Substitutions in a minibinder for an HTH arsR-type protein

The target is an HTH arsR-type domain-containing protein from unclassified Candidatus Nanohaloarchaea.

Target sequence: MVKLPTEKKLSNEIQIAKDLAEQGYEDVLMLNRETAQKVFTEKRMELIEIIKEGETESVRELSRKVGRDVSGVSKDLKLLYEHDLIKFEKGKQNRKAPKMRHANIFVKPIITKTKTNEN

Starting binder sequence: MKKWKRYERGPKLTKEGPTVLPRRLESEDEDDPERYDIDATVRPKEEDGEEKYDTKIEVKKGDDVETEEITFDSLSELQKKYEEILKAIEKL

Backbone model:
Amino acid sequence: MVKLPTEKKLSNEIQIAKDLAEQGYEDVLMLNRETAQKVFTEKRMELIEIIKEGETESVRELSRKVGRDVSGVSKDLKLLYEHDLIKFEKGKQNRKAPKMRHANIFVKPIITKTKTNEN
Amino acid sequence: MKKWKRYERGPKLTKEGPTVLPRRLESEDEDDPERYDIDATVRPKEEDGEEKYDTKIEVKKGDDVETEEITFDSLSELQKKYEEILKAIEKL
Repeated sequence: MVKLPTEKKLSNEIQIAKDLAEQGYEDVLMLNRETAQKVFTEKRMELIEIIKEGETESVRELSRKVGRDVSGVSKDLKLLYEHDLIKFEKGKQNRKAPKMRHANIFVKPIITKTKTNEN
Repeated sequence: MKKWKRYERGPKLTKEGPTVLPRRLESEDEDDPERYDIDATVRPKEEDGEEKYDTKIEVKKGDDVETEEITFDSLSELQKKYEEILKAIEKL
């Protein structure tokens, strides 16, 4: 069950996003490590590598490129969509074209350190 | 009465600023779950020596988006309002 963050965690999320904006990023999705591990399987990463090129115009086209059943690819795309990794645009002939939803995807780091200066 | 699950979504940086507290509510329906995405885009500002939080809260269901813009005096008040919205959806 997911709880709302503490004020400190919320403030930190705001600061991280502000730091990224100062570095010039404009369109970033941030995933925690656990989510990334669930979503970024070998098969789903193959789909993402193709989708990010921006030339995919249908789910069936994507299925042919990876040599997989349309139903299996559609299920993977649904998971990617539910986690905000992709969107669907209307392509040619009213086909749904999978596209990357954000320009950048960052996975939050695990920071391991001794507490020497705070708290 | 419907039962809902709360999911954490990843925070974002958009052209409008940082989006925080991203949650998804999904009804427990095996065939056709209802899904709401709730995003809060927060722009901190200083007024008269006090930090305020200009916030746009978006409640999305499919292509439908309802937007509320609120200036909060604190992040705690933002969290309280956000929780109220989640609970209101869970009563549907």

All structures here are generated by a model, and every effect on binding is predicted from them rather than measured.

Could changing leucine 13 to serine give the binder a tighter hold on the target?

Prediction: No, a looser hold. In the starting design, the binder's Leu13 reaches from a loop to the target's Ala17, Leu20, Ala21, Glu26 and Val28, and its backbone hydrogen-bonds to that of Val28. With serine, the model finds no reliable placement for the binder. A small polar side chain probably cannot fill this largely hydrophobic patch.

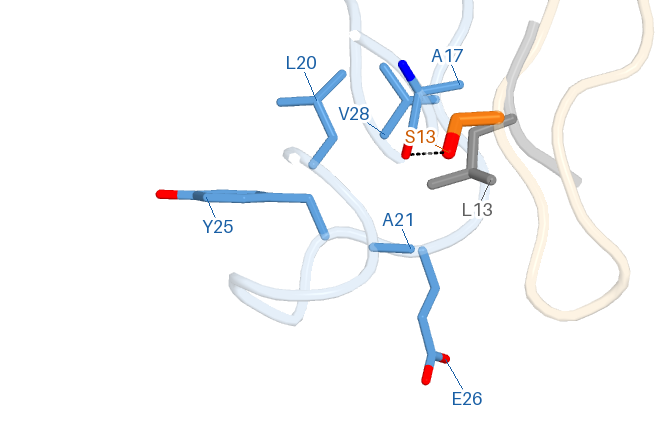
Leucine 13 to serine, with the old side chain gray, the new one orange, and target residues including Ala17, Leu20 and Val28 blue. Only one of the repeated predictions is pictured each time, with dashes for its possible hydrogen bonds; only those that persist from model to model count as bonds in the text.

Does the arginine 35 to glycine variant lose affinity for the target?

Prediction: No, affinity is preserved. Arg35, on the binder's third strand, forms a salt bridge with the target's Glu82. Glycine makes no lasting contact, and the binder's Arg24 also loses its hydrogen bond to the Glu82 backbone. These polar links seem to contribute little, perhaps because water competes for them. The starting design remains the current lead.

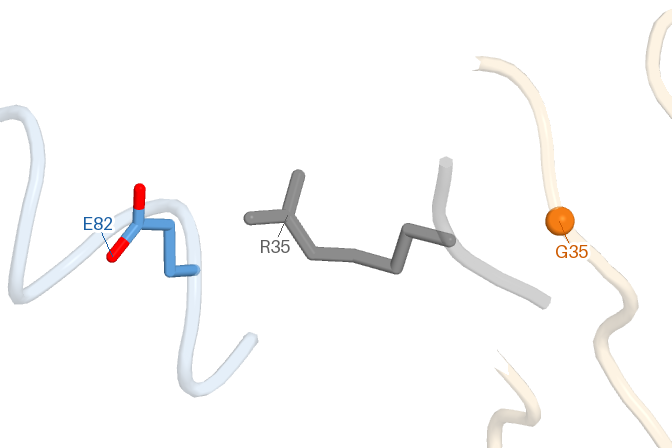
Arginine 35 to glycine, beside the target's Glu82.

True or false: the lysine 15 to glutamine variant binds less tightly than the current lead.

Prediction: False; binding is roughly equal. The binder's Lys15, in a loop, only grazes the target's Glu26, and glutamine does the same. With no salt bridge to break, removing the positive charge apparently costs little. The substitution is not kept.

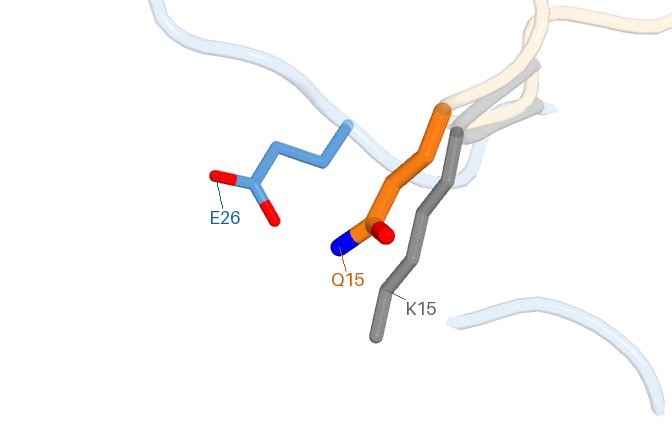
Lysine 15 to glutamine, near the target's Glu26.

Would leucine 13 to valine, together with glutamine 79 to tyrosine, strengthen the binder's grip?

Prediction: No, it weakens the grip greatly. The model cannot settle on a bound arrangement. Valine is hydrophobic but shorter than leucine, and may fall short of the patch around the target's Leu20 and Val28. Tyrosine replaces a residue on the binder's helix that touches the target's Leu10 and hydrogen-bonds to the backbone of its Pro5. Either substitution could be responsible, and both are dropped.

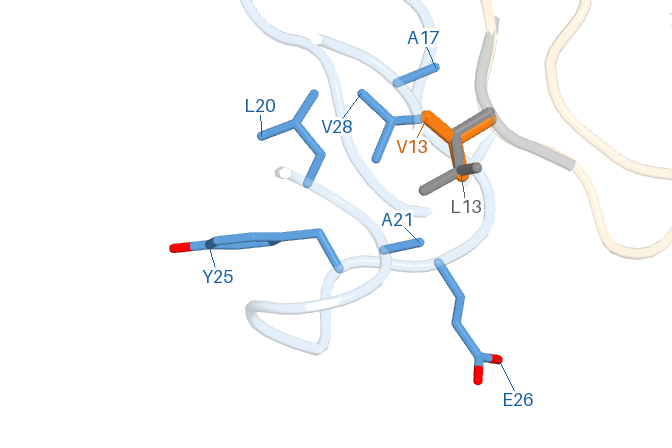
Leucine 13 to valine, with the target's Ala17, Leu20, Ala21 and Val28.

Is the proline 44 to asparagine variant likely to gain or lose affinity?

Prediction: Likely neither; affinity probably holds. Pro44, on the binder's third strand, rests against the target's Ile14, whereas asparagine lies against the target's Lys18. One contact may simply compensate for the other, and proline stays.

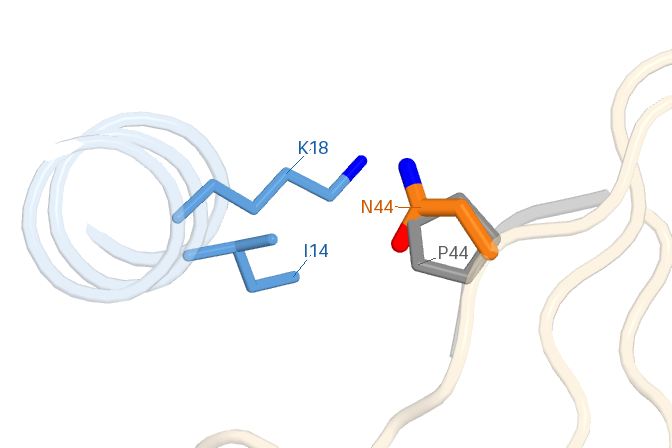
Proline 44 to asparagine, with the target's Ile14 and Lys18.

Which word fits the binding of the glycine 10 to serine variant: stronger or weaker?

Prediction: Stronger, by a wide margin. The binder's Gly10 only brushes Leu29 and Met30 on a target strand, while serine settles against Leu29. Farther along the same binder loop, Lys15 comes into closer contact with the target's Glu26. Serine allows fewer backbone shapes than glycine, so it may steady the loop along this strand.

The predicted gain comes even though the binder's Lys12 loses its salt bridge with the target's Asp84, and Arg24 its hydrogen bond to the target's Glu82. The fit of the loop seems to matter more than those links. This candidate becomes the current lead.

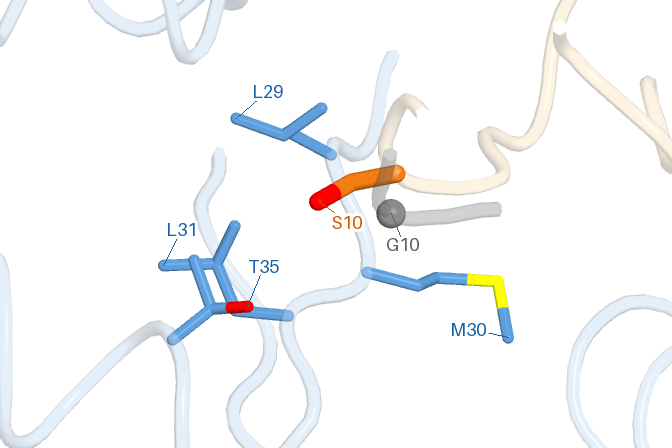
Glycine 10 to serine, with the target's Leu29, Met30, Leu31 and Thr35.

Could lysine 12 to serine, combined with valine 20 to isoleucine, tighten the hold?

Prediction: No, the hold stays similar. The binder's Lys12 leans on the target's Leu29, while serine only skims that residue and Val28, Met30 and His102. On the binder's second strand, the longer isoleucine keeps valine's contact with the target's Leu10 and also reaches Ile14. The binder's Arg24 regains its bond to the target's Glu82, but its Arg9 now lies near the target's Arg101, a like charge. Small gains and losses may cancel, and neither substitution is adopted from this candidate.

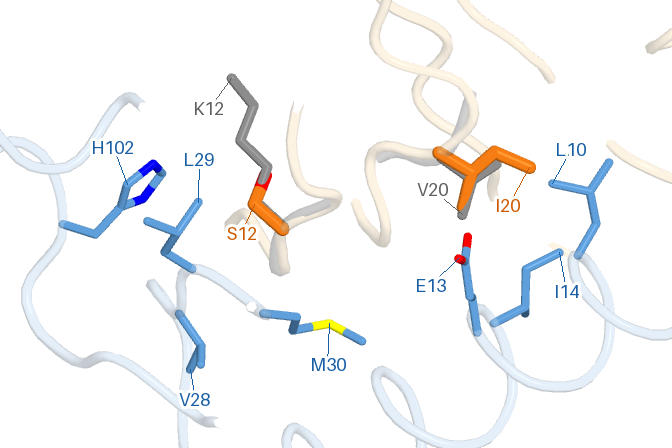
Lysine 12 to serine and valine 20 to isoleucine, with target residues including Leu10, Ile14 and Leu29.

Does the leucine 21 to valine variant lose affinity?

Prediction: No, affinity is about the same. Leu21, on the binder's second strand, covers the target's Pro5 and Leu10, and valine reaches both as well. A shorter hydrophobic side chain appears adequate in this setting, but offers no advantage, so leucine stays.

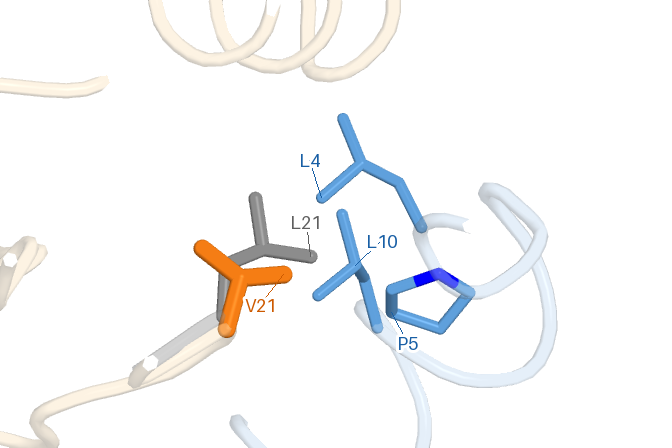
Leucine 21 to valine, with the target's Leu4, Pro5 and Leu10.

True or false: the variant with lysine 12 to serine and glutamine 79 to lysine binds less tightly than the current lead.

Prediction: False; it binds more tightly. On the binder's helix, Lys79 preserves glutamine's contact with the target's Leu10 and its hydrogen bond to the Pro5 backbone, and adds contact with Leu4. Lysine suits such a spot because its carbon chain can lie along leucines while its tip donates a hydrogen bond. Ser12 again touches the target only lightly. Elsewhere, the binder's Arg24 recovers its bond to the target's Glu82, and its Leu75 leaves the target's Ile14.

Since Ser12 brought no predicted gain alongside Ile20, Lys79 is a plausible contributor, but it is not tested alone. Both substitutions pass into the current lead.

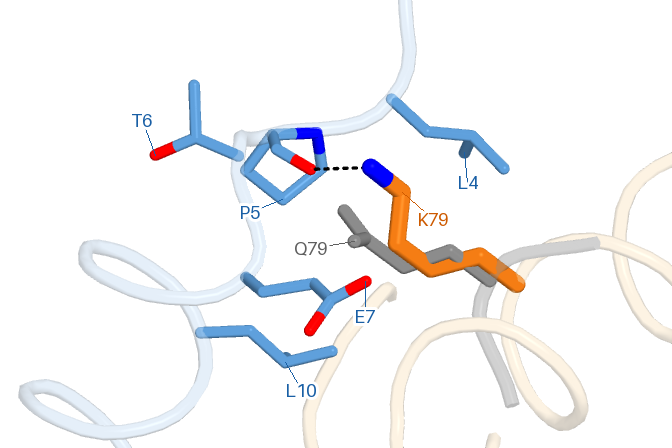
Glutamine 79 to lysine, with the target's Leu4, Pro5 and Leu10.

Would proline 18 to valine strengthen the grip?

Prediction: No, binding stays roughly where it was. Both residues sit on the binder's second strand against the target's Ala17. The binder's Leu75 regains the target's Ile14 as Val20 loses it, and the binder's Leu13 slips off the target's Tyr25 and Glu26. Either compact nonpolar side chain seems to serve, and proline is retained.

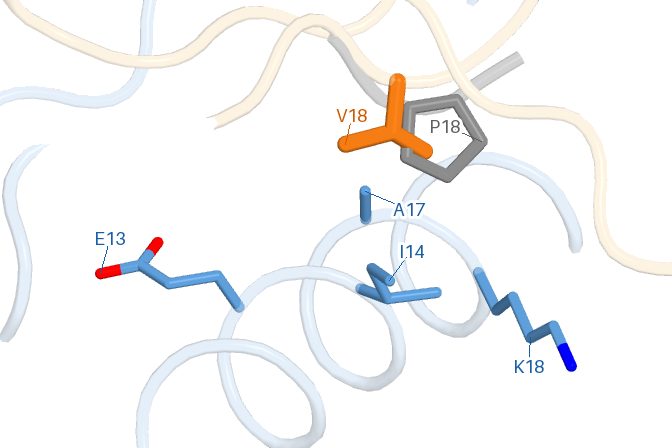
Proline 18 to valine, with the target's Ile14 and Ala17.

Is the proline 11 to isoleucine variant likely to gain or lose affinity?

Prediction: Likely to lose affinity. The binder's Pro11 makes a backbone hydrogen bond with the target's Met30. Isoleucine keeps it and adds contact with the target's Glu13 and Met30, while the binder's Ser10 and Arg23 pick up the target's Leu31 and Leu4, respectively. The contacts do not explain the predicted loss. Proline's ring may help hold the loop in shape, and it stays.

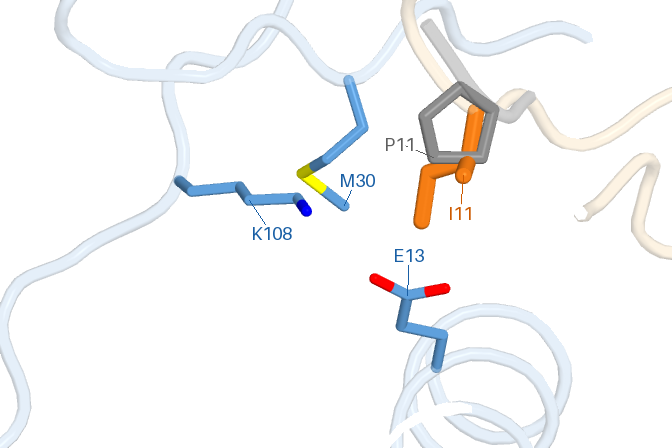
Proline 11 to isoleucine, with the target's Glu13, Met30 and Lys108.

Is binding stronger or weaker with aspartate 63 to tyrosine and lysine 79 to tyrosine?

Prediction: Weaker. Binder position 63 has no persistent target contact with either residue. At position 79, tyrosine touches the target's Thr6 but gives up lysine's contacts with Leu4 and Leu10 and the hydrogen bond to Pro5. The binder's Arg23 and Tyr82 also let go of the target's Lys3 and Leu4, although its Leu21 gains links to the target's Lys9 and Glu13.

A rigid ring may fit this spot poorly, which would agree with the earlier Tyr79 candidate, but both carry a second substitution. The current lead is unchanged.

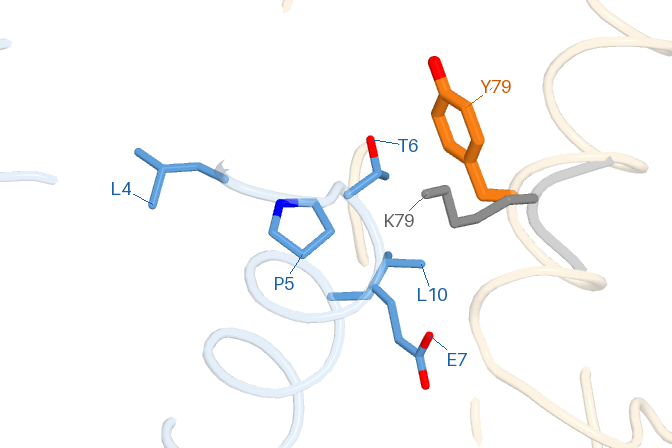
Lysine 79 to tyrosine, with the target's Leu4, Pro5, Thr6 and Leu10.

Could lysine 15 to tyrosine give the binder a tighter hold?

Prediction: No, a much looser hold. In the current lead, the binder's Lys15 lies against the target's Glu26, and their backbones share a hydrogen bond. With tyrosine, no dependable complex emerges. Glutamine was tolerated in the starting design, so the trouble may be the ring's bulk more than the missing charge. Lysine stays.

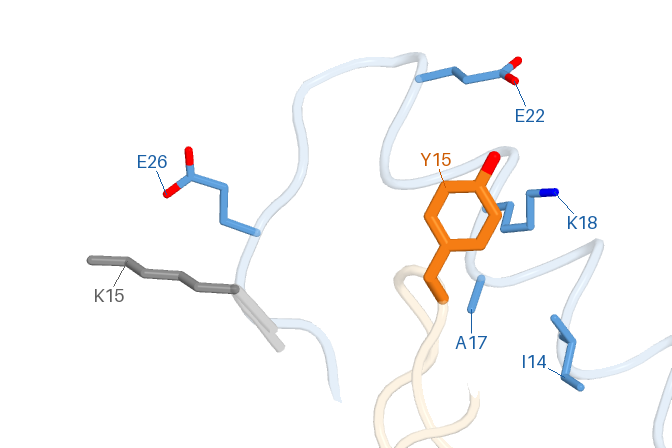
Lysine 15 to tyrosine, laid onto the earlier design's pose, with target residues including Lys18, Glu22 and Glu26.

Does the variant with glutamate 8 to threonine and tyrosine 82 to phenylalanine lose affinity?

Prediction: No, affinity is preserved. Position 8, on the binder's first strand, only grazes the target's Val2 with either side chain. On the binder's helix, phenylalanine meets the target's Leu4 just as tyrosine does, suggesting that the hydroxyl is unnecessary for that contact. Neither substitution is carried forward.

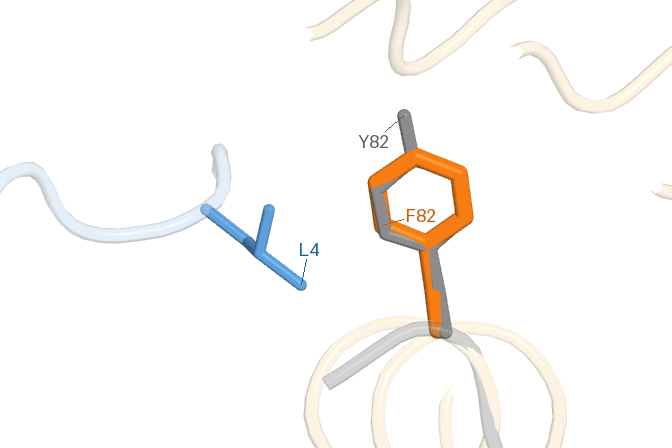
Tyrosine 82 to phenylalanine, beside the target's Leu4.

True or false: the arginine 23 to alanine variant binds less tightly than the current lead.

Prediction: False; binding is roughly equal. Arg23, on the binder's second strand, hydrogen-bonds to the backbone of the target's Lys3, while alanine keeps no regular contact. Arginine's bond therefore appears to be worth little. The current lead stands.

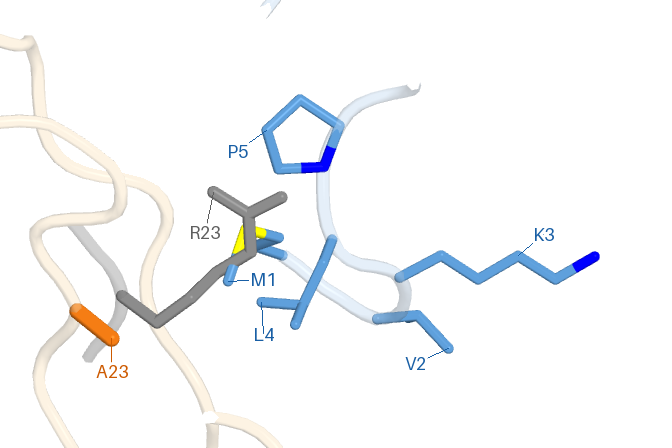
Arginine 23 to alanine, with the target's Met1 through Pro5.

Would arginine 23 to tyrosine strengthen the grip?

Prediction: Yes, it strengthens binding. Tyrosine retains a hydrogen bond to the backbone of the target's Lys3 and also lies against Val2, Leu4 and Pro5. Its ring probably covers nonpolar surface that neither arginine nor alanine uses well. The binder's Arg6 now touches the target's Val2 and hydrogen-bonds to its backbone, and the binder's Glu8 forms a salt bridge with the target's Lys9. The binder's Leu75 does lose the target's Leu10. This candidate becomes the current lead.

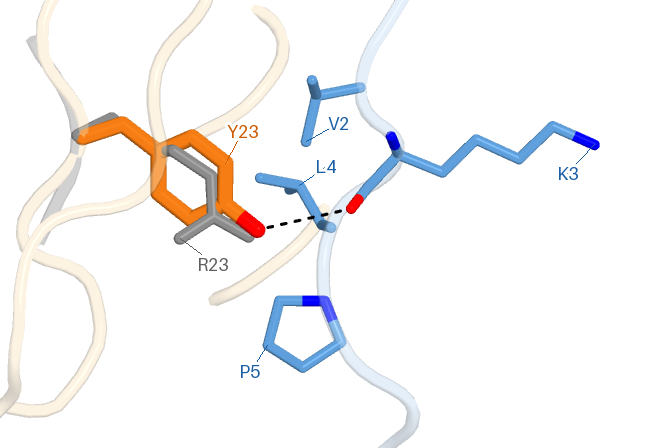
Arginine 23 to tyrosine, with the target's Val2, Lys3, Leu4 and Pro5.

Is the variant with leucine 21 to valine and arginine 35 to alanine likely to gain or lose affinity?

Prediction: Likely to lose affinity. Val21 still meets the target's Pro5 and Leu10, and Ala35 gives up only a faint contact with the target's Tyr81. The wider interface shifts, however. The binder's Ser10 leaves the target's Leu29, Tyr23 leaves its Pro5, and Arg24 loses the bond to its Glu82. New links from the binder's Pro44 and Ser76 to the target's Lys18 and Glu7 apparently do not compensate.

Shortening either position alone was neutral in earlier designs, so the cost may come from the combination or from the changed surroundings. Both substitutions are dropped.

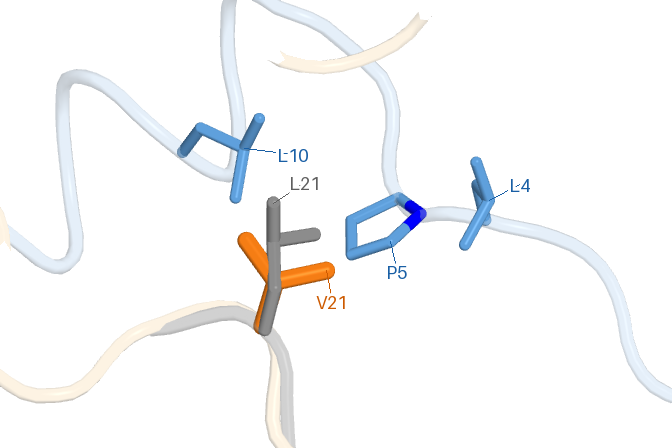
Leucine 21 to valine, shown with the target's Leu4, Pro5 and Leu10.

Is the binding of the serine 76 to alanine variant stronger or weaker?

Prediction: Neither; about equal. In the current lead, Ser76 on the binder's helix only brushes the target's Glu7, as does alanine. The hydroxyl seems to add little, and the substitution is not kept.

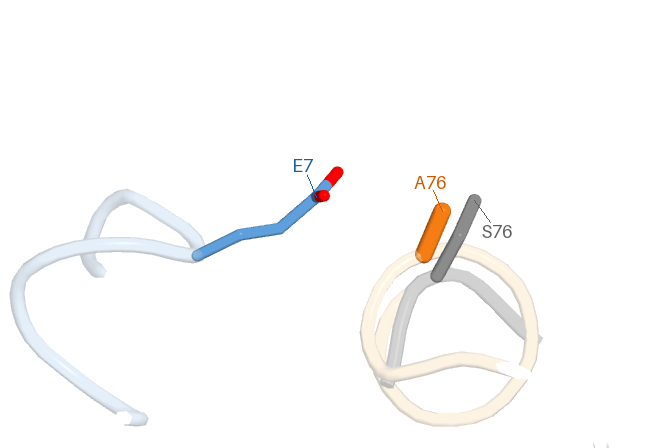
Serine 76 to alanine, near the target's Glu7.

The best design overall carries glycine 10 to serine, lysine 12 to serine, arginine 23 to tyrosine and glutamine 79 to lysine. It is predicted to bind far better than the starting design, and its interface is modelled with confidence.

Final binder sequence: MKKWKRYERSPSLTKEGPTVLPYRLESEDEDDPERYDIDATVRPKEEDGEEKYDTKIEVKKGDDVETEEITFDSLSELKKKYEEILKAIEKL

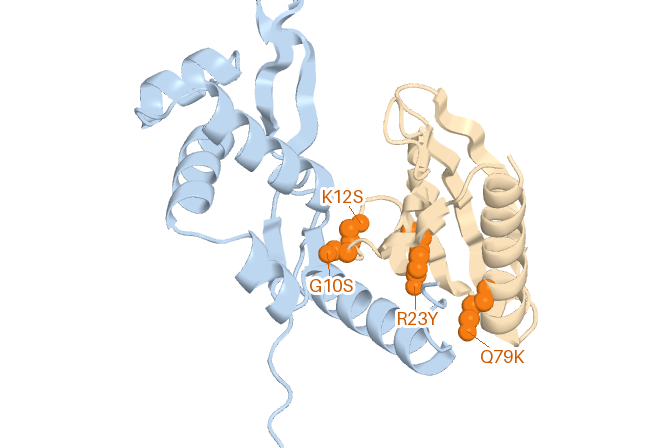
The final complex, with the target pale blue, the binder pale orange, and side chains that differ from the start as orange spheres.

What does this target want from a binder?

The predictions favor a well-shaped loop along the target's Glu26 to Met30, with backbone hydrogen bonds from binder positions 11, 13 and 15. They prefer serine to glycine at 10 and proline to isoleucine at 11, with leucine at 13 to fill the patch around the target's Leu20 and Val28, and a flexible polar residue at 15.

They also favor nonpolar contact with the start of the target's chain and the following helix. Tyrosine at binder position 23 and lysine at 79 each combine such contact with a hydrogen bond to the target's backbone. An aromatic ring at 82 covers the target's Leu4, and hydrophobic residues at 18, 20, 21 and 42 cover its Leu10, Ile14 and Ala17.

The salt bridges from binder positions 12 and 35 appear dispensable. The predictions argue against a smaller residue at 13, tyrosine at 15, shortening 21 and 35 together and, less certainly, tyrosine at 79.